# Side-chain swaps in a minibinder for a response regulator receiver protein

The target is a response regulator receiver protein from Alphaproteobacteria, possibly just one domain of it: MKTYDMSALTMLVVDTNAFMREVLREMLDGLGVGRIVTARSLENAWDRLSEDTRIDVVLTELDLEQSDGVKLIHMIRSNKDQRVRMLPLLVLSSDTRIPRIMESRDAGATEFLAKPISAEAVYKRLVQVIEKPRPFVRVGDEYFGPDRRRQMRDFIGSDRRDAPGLPSPAVA

The starting minibinder: SEEELDSEEIEALDDVPRDEDGNFDLAGLDLPPDVQEFLRNNPNALLYYAARYMAGSMTLEEIIAEARAEA

The two are predicted to dock like this:
């Protein structure tokens, strides 16, 4: 029997809504996540990331009132520190309009989950991120993030092997 | 007024076929010409229907009917 040990994970939860931060903290604690750090704003989230090198996963809303969660994704994906640049980024948002979903994906989000969300759905995505992480790719100077095309490209058989993101896409 | 997707439909976006330029493409689905033209001119509708089709939330017949009602 294999169980996923969430107790080694530190997650940063970014949401301006205090009730939602507490709901998510309780949910993640119930799933066995070892350490949960919260942030109420983009700036607060960035302070947490700068101060706490143990953060393994970021879970963020897009609507951060005074700022946009997509900006946080960009800041993470363009960070000079590879540990931060490659952090799993899960978006959990009630803003599920197509342009917002695509904007977050294009910024480098790992997964997008729609609110309202169940503990089961969160668990499923955390397991996927931990056990089957997508390789990261760099496409030009416009995109750095997870390669989301692995399963859909069978008919052409390209990109994964051609991706500049093999073992060291961002050496330069 | 904007189309919204659930988490399963969002995940299904990875499975939507793409053309040579990397744009989402439903050409292989035998859509009527009027529906094809509508979706070509409404890329957000294209993504919405594509995600729902791939997730199994919507049949081709339903897509055709809704697209025609919007056109």
């Amino acid at each position: 029997m294999k169980t996923y040990d969430m107790s080694a994970l530190t997650m940063l939860v970014v949401d301006t809504n205090a009730f939602m931060r507490e709901v998510l903290r309780e949910m993640l604690d119930g799933l066995g996540v070892g350490r949960i750090v919260t942030a109420r704003s983009l700036e607060n989230a960035w302070d947490r990331l700068s101060e706490d090198t143990r953060i393994d996963v970021v879970l963020t809303e897009l609507d951060l009132e005074q700022s946009d969660g997509v900006k946080l994704i960009h800041m993470i994906r363009s960070n000079k520190d590879q540990r931060v640049r490659m952090l799993p980024l899960l978006v959990l948002s009630s803003d599920t309009r197509i342009p917002r979903i695509m904007e977050s994906r294009d910024a480098g989000a790992t997964e997008f989950l729609a609110k309202p969300i169940s503990a089961e759905a969160v668990y499923k995505r955390l397991v996927q991120v931990i056990e089957k992480p997508r390789p990261f790719v760099r496409v030009g100077d416009e995109y750095f993030g997870p390669d989301r095309r692995r399963q859909m490209r069978d008919f052409i058989g390209s990109d994964r092997r051609d991706a500049p993101g093999l073992p060291s896409p961002a050496v330069a | 007024s904007e189309e919204e997707l659930d988490s399963e439909e969002i995940e299904a976006l990875d499975d939507v076929p793409r053309d040579e330029d990397g744009n989402f493409d439903l050409a292989g689905l035998d859509l009527p010409p009027d529906v094809q033209e509508f979706l070509r001119n409404n890329p957000n509708a294209l993504l919405y229907y594509a995600a729902r089709y791939m997730a199994g939330s919507m049949t081709l017949e339903e897509i055709i009917a809704e697209a025609r009602a919007e056109a």

All structures and changes in binding here are computed predictions, not measurements.

## 1. What does S7N do in the binder's first helix?

Ser7 hydrogen-bonds to the backbone of the target's Ala114. Swapping it for asparagine brings a large predicted gain, and this mutant becomes the running best. Asn7 keeps the hydrogen bond and also rests against Ala114, while the pose shifts and binder Glu11 presses against target Arg125. The longer polar side chain probably fits this strand edge more snugly.

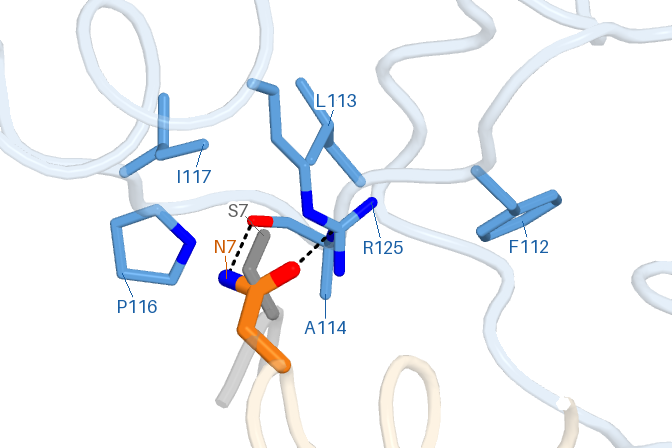
S7N near target Phe112, Leu113 and Ala114, with the old side chain gray, the new one orange and the target's residues blue. Dashes in these pictures mark polar contacts in a single prediction; a bond that most other predictions lack is treated as absent in the text.

## 2. How does L13W fare in the same helix?

Binder Leu13 only grazes the target's Ile101 and Arg105. With tryptophan there, the predicted loss is large. The mutant has no reliable placement on the target, perhaps because the bulky ring crowds the neighboring target helix.

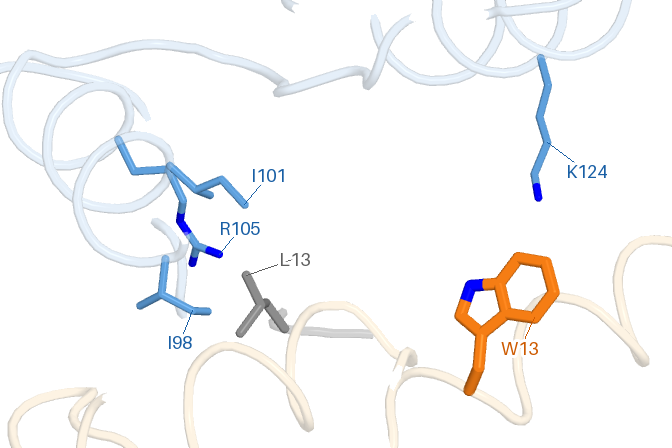
L13W overlaid on the earlier design's pose, near target Ile98, Ile101 and Arg105.

## 3. What follows from N44D in the third helix?

Binder Asn44 lies against the target's Ile98 and Pro99. Aspartate leaves predicted binding essentially unchanged, so Asn44 stays. The pose shifts, but Asp44 touches the same residues, suggesting that size matters more here than charge.

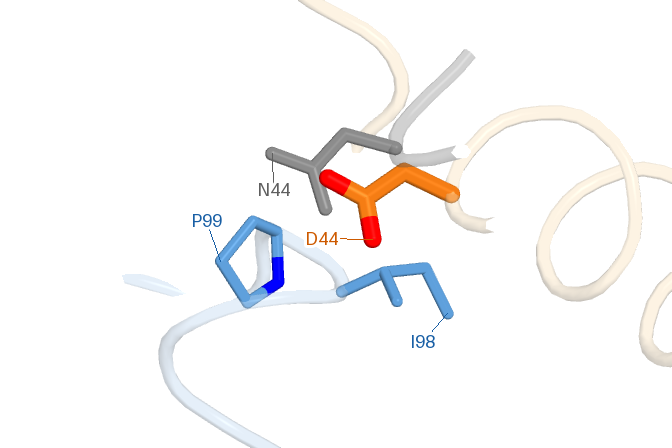
N44D beside target Ile98 and Pro99.

## 4. What do F24Y and M58I do together?

Both swaps fall in binder loops: Phe24 leans on the target's Met102, and Met58 has no lasting contact with the target. The pair yields a predicted gain and is carried forward. Tyr24 still meets Met102 and Ile58 remains clear, while the pose shifts and binder Glu2 stops resting on target Arg97. These contacts do not explain the gain, and neither swap can be credited alone.

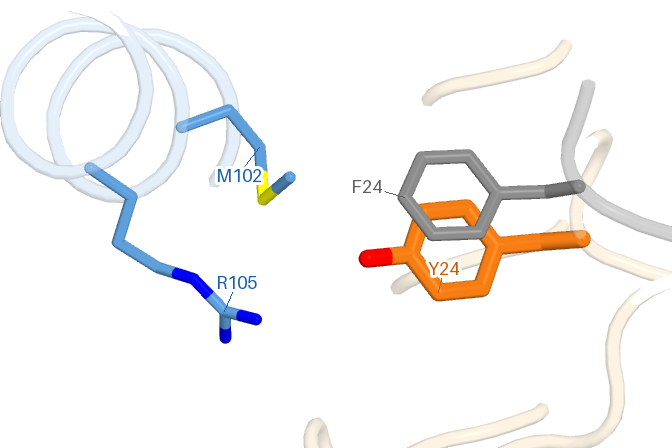
F24Y beside target Met102 and Arg105.

## 5. How does N7L compare with the running best?

Binder Asn7 nestles against the target's Ala114 and hydrogen-bonds to its backbone. Leucine produces a large predicted loss, and no convincing bound arrangement emerges. Though similar in size, its side chain cannot hydrogen-bond as serine and asparagine do, which likely leaves that backbone without a partner.

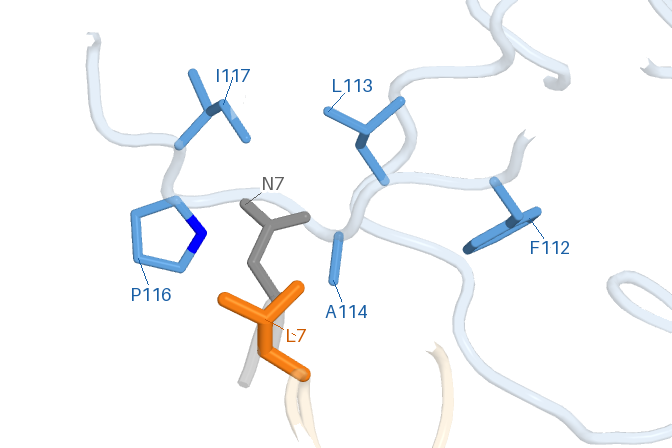
N7L near target Leu113, Ala114 and Pro116.

## 6. What happens with I10Y?

Ile10, in the binder's first helix, sits against the target's Ile101 and Phe112. A large predicted loss follows the swap, and the binder's position becomes uncertain. This hydrophobic patch seems to suit a compact side chain better than a long ring with a polar tip.

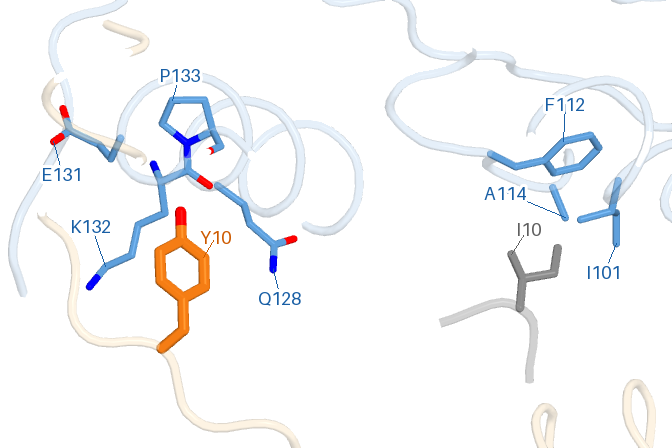
I10Y overlaid on the earlier design's pose, with target Ile101, Phe112 and Ala114.

## 7. And with I10L?

This swap changes only the branching of binder Ile10, which touches target Ile101 and Phe112. The result is a predicted loss, so isoleucine stays. Leu10 keeps those neighbors and also reaches Leu113 and Ala114. Wider contact need not mean a better fit, and isoleucine's shape probably matches the patch more closely.

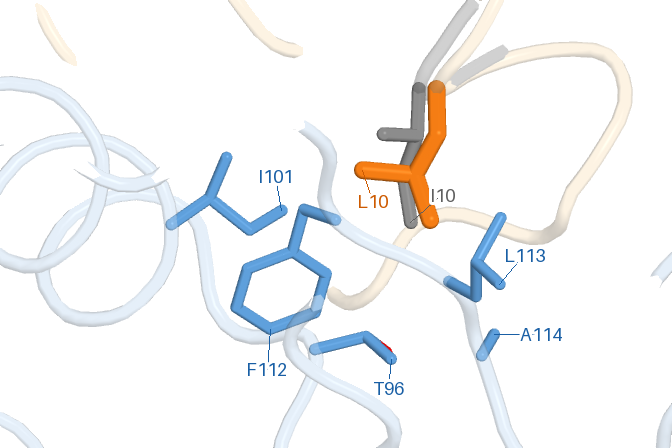
I10L among target Ile101, Phe112, Leu113 and Ala114.

## 8. What does E4A do in the binder's opening loop?

Glu4 lies along the target's Thr96 and Arg97. Alanine gives neither a clear predicted gain nor a loss, and is not kept. Ala4 touches only Arg97, while binder Ile10 picks up Thr96. Glutamate's length and charge apparently add little here.

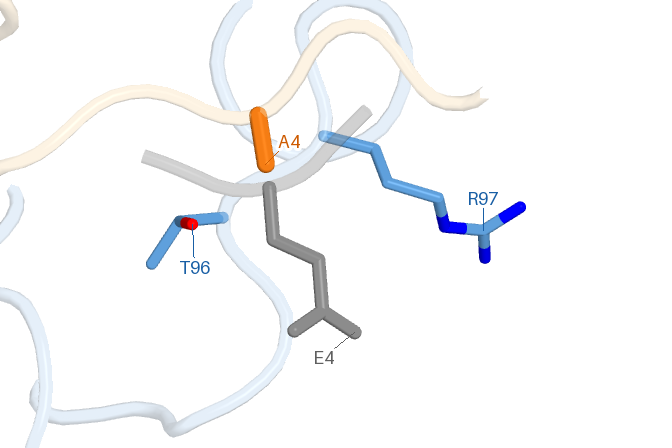
E4A beside target Thr96 and Arg97.

## 9. What about E4P at the same spot?

Proline now replaces binder Glu4, alongside target Thr96 and Arg97. This mutant shows a predicted gain and becomes the running best.

Pro4 merely brushes those residues, but in the binder's first helix Ile10 now reaches target Thr96 and Leu13 reaches Ile98. Binder Glu3 gives up a backbone hydrogen bond with Ile98, Asn44 leaves Pro99, and Asp14 nears the target's like-charged Glu111. Since alanine makes no difference, the benefit probably comes from proline restraining the loop, rather than from removing a charge.

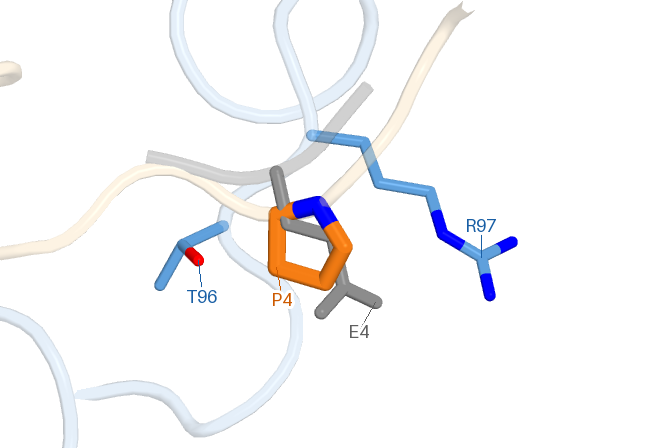
E4P beside target Thr96 and Arg97.

## 10. What comes of A50G?

Ala50, in the binder's third helix, makes no regular contact with the target. Glycine delivers a predicted gain and joins the running best. It too stays off the target, but the pose shifts: binder Asp14 moves away from target Glu111, and binder Glu11 loses a salt bridge to Lys124. Less repulsion may help, but the contacts offer no firm explanation, and glycine usually destabilizes helices.

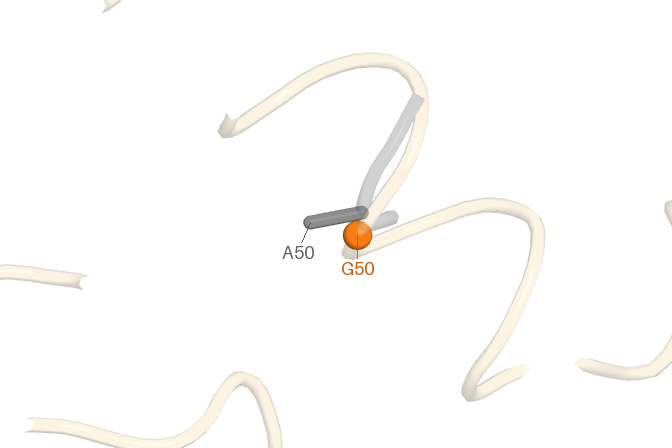
A50G, with no target residue close enough to be drawn.

## 11. How does E2Q fare near the start of the chain?

Binder Glu2 has only slight contact with the target's Arg97. Glutamine causes a large predicted loss and is dropped. Gln2 skims Arg97 and Pro99 in a shifted pose. Binder Glu11 regains its salt bridge to Lys124, and Asp14 and Asp15 engage target Arg150, yet these additions do not compensate. Glu2's charge may attract Arg97 even without close contact.

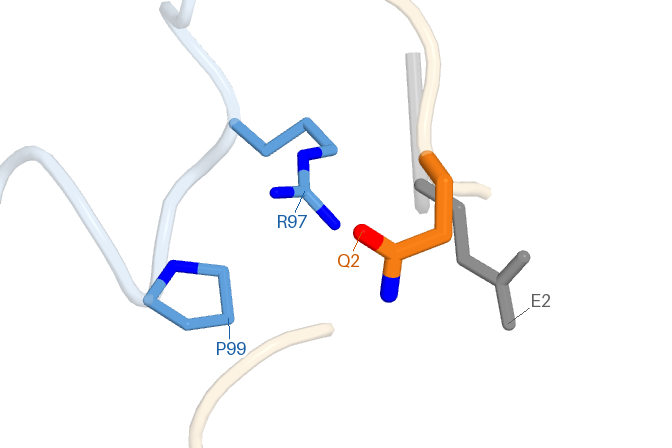
E2Q near target Arg97 and Pro99.

## 12. What does L13P do?

In the running best, binder Leu13 rests on the target's Ile98. The predicted loss with proline is large, and the complex cannot be modelled with confidence. Proline lacks the backbone hydrogen a helix needs, so it likely distorts the segment carrying Ile10, Glu11 and Asp14.

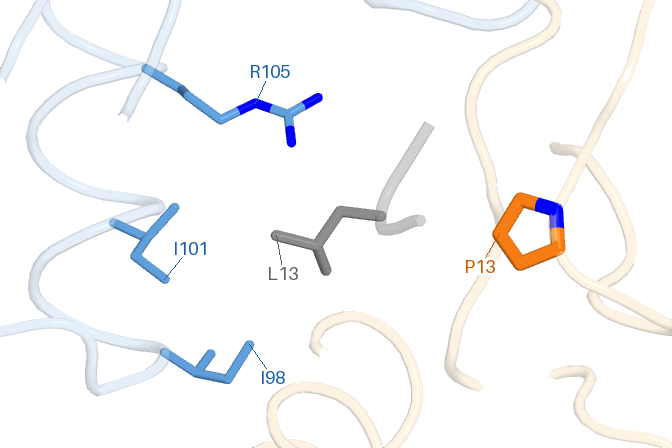
L13P overlaid on the earlier design's pose, near target Ile98, Ile101 and Arg105.

## 13. What is the joint effect of N7S and E11L?

Binder Asn7 touches and hydrogen-bonds to target Ala114, while binder Glu11 lies against target Arg125 and forms a salt bridge with it. Together the swaps give a large predicted loss. Ser7 hardly reaches Ala114, and Leu11 touches Arg125 without pairing with its charge. Serine already fares worse than asparagine in the first mutant, so the cost of E11L itself is unknown.

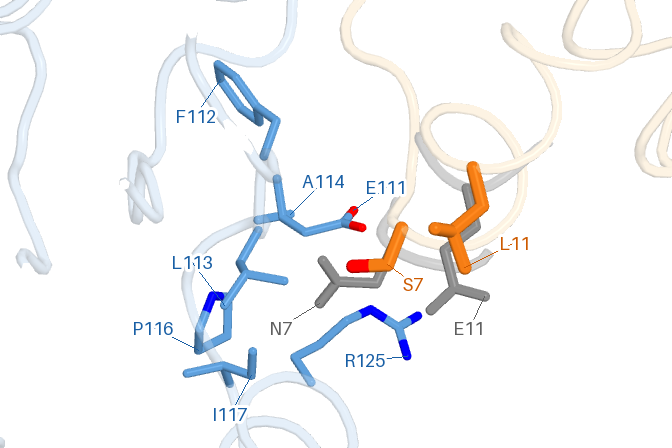
N7S and E11L near target Ala114 and Arg125.

## 14. How do E3R and Y24W fare as a pair?

In the binder's loops, Glu3 lightly touches target Arg97, and Tyr24 grazes target Met102 and Arg105. The outcome is a large predicted loss. Arg3 still skims Arg97, and Trp24 has no dependable contact. Binder Tyr48 reaches Ile98, but Arg18 loses its hydrogen bond to the backbone of target Arg148, and Asp14 again nears Glu111. Charge repulsion or the larger ring could be responsible, and the two cannot be separated.

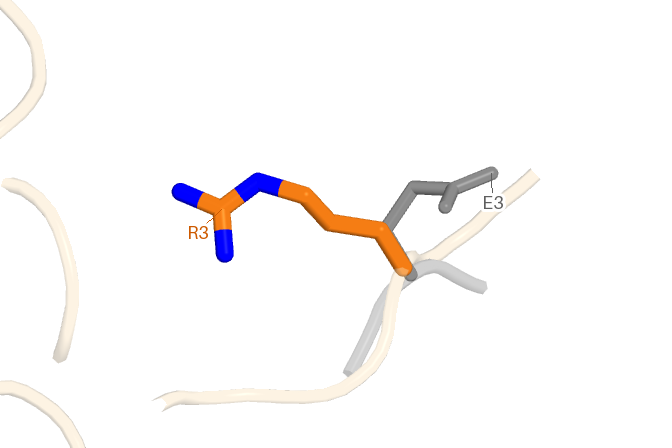
E3R, with no target residue close enough to be drawn.

## 15. What does I10L do in the current running best?

Binder Ile10 now touches target Thr96 as well as Ile101 and Phe112. Leucine again gives a predicted loss. It adds Leu113 and Ala114 as before, while binder Leu13 trades Ile98 for Ile101 and Arg105, and Glu11 pairs with Lys124. The repeat in a different background supports a preference for isoleucine's shape.

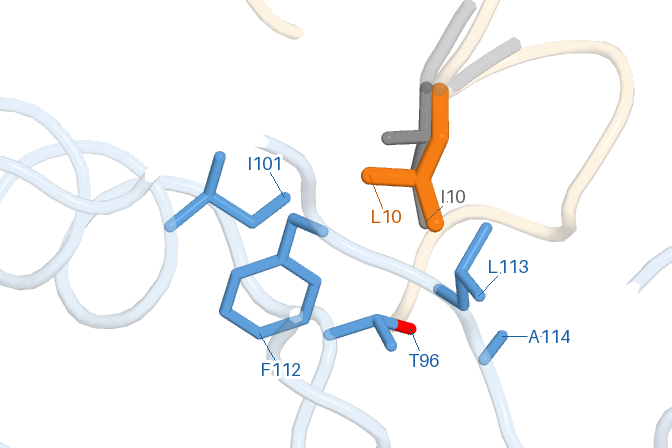
I10L among target Thr96, Ile101, Phe112, Leu113 and Ala114.

## 16. What happens when I10K is combined with E20A?

Binder Ile10 fits against target Thr96, Ile101 and Phe112, while Glu20, in a binder loop, just brushes target Arg150. This mutant suffers a large predicted loss, with no trustworthy docked position. Putting a charge on the hydrophobic patch is a plausible cause, though E20A may contribute.

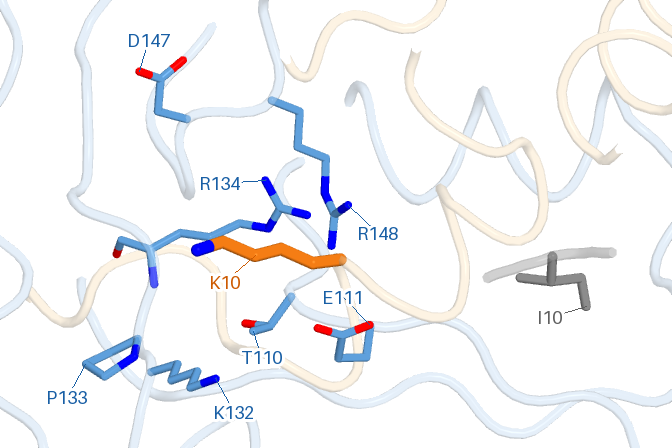
I10K overlaid on the earlier design's pose, with target Thr110, Glu111 and Arg134.

## Which design comes out best, and what does the target want?

The best design, from the tenth mutant, carries E4P, S7N, F24Y, A50G and M58I: SEEPLDNEEIEALDDVPRDEDGNYDLAGLDLPPDVQEFLRNNPNALLYYGARYMAGSITLEEIIAEARAEA

It shows a large predicted gain over the start, and its interface is modelled with confidence.

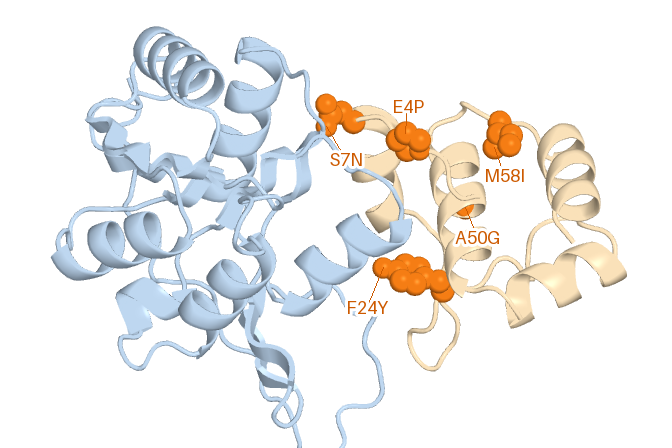
The whole final complex, with the target pale blue, the binder pale orange and side chains that differ from the start as orange spheres.

The predictions favor compact hydrophobic side chains against the target's Ile98, Ile101, Met102 and Phe112. The binder supplies them through Leu5, Ile10, Leu13 and Leu47, with isoleucine preferred to everything tried at position 10. The exposed backbone of target Ala114 is best served by asparagine at position 7. Proline suits position 4, just before Leu5 hydrogen-bonds to target Thr96.

Acidic side chains complement the surrounding arginines: binder Glu11 pairs with Arg125, and Asp14 with Arg105, Arg134 and Arg148. These residues and the backbone bond from binder Arg18 to Arg148 are never tested alone, whereas the charge on Glu2 does appear worth keeping.

The predictions disfavor large rings at positions 10 and 13, proline at 13, and leucine in place of the hydrogen-bonding residue at 7.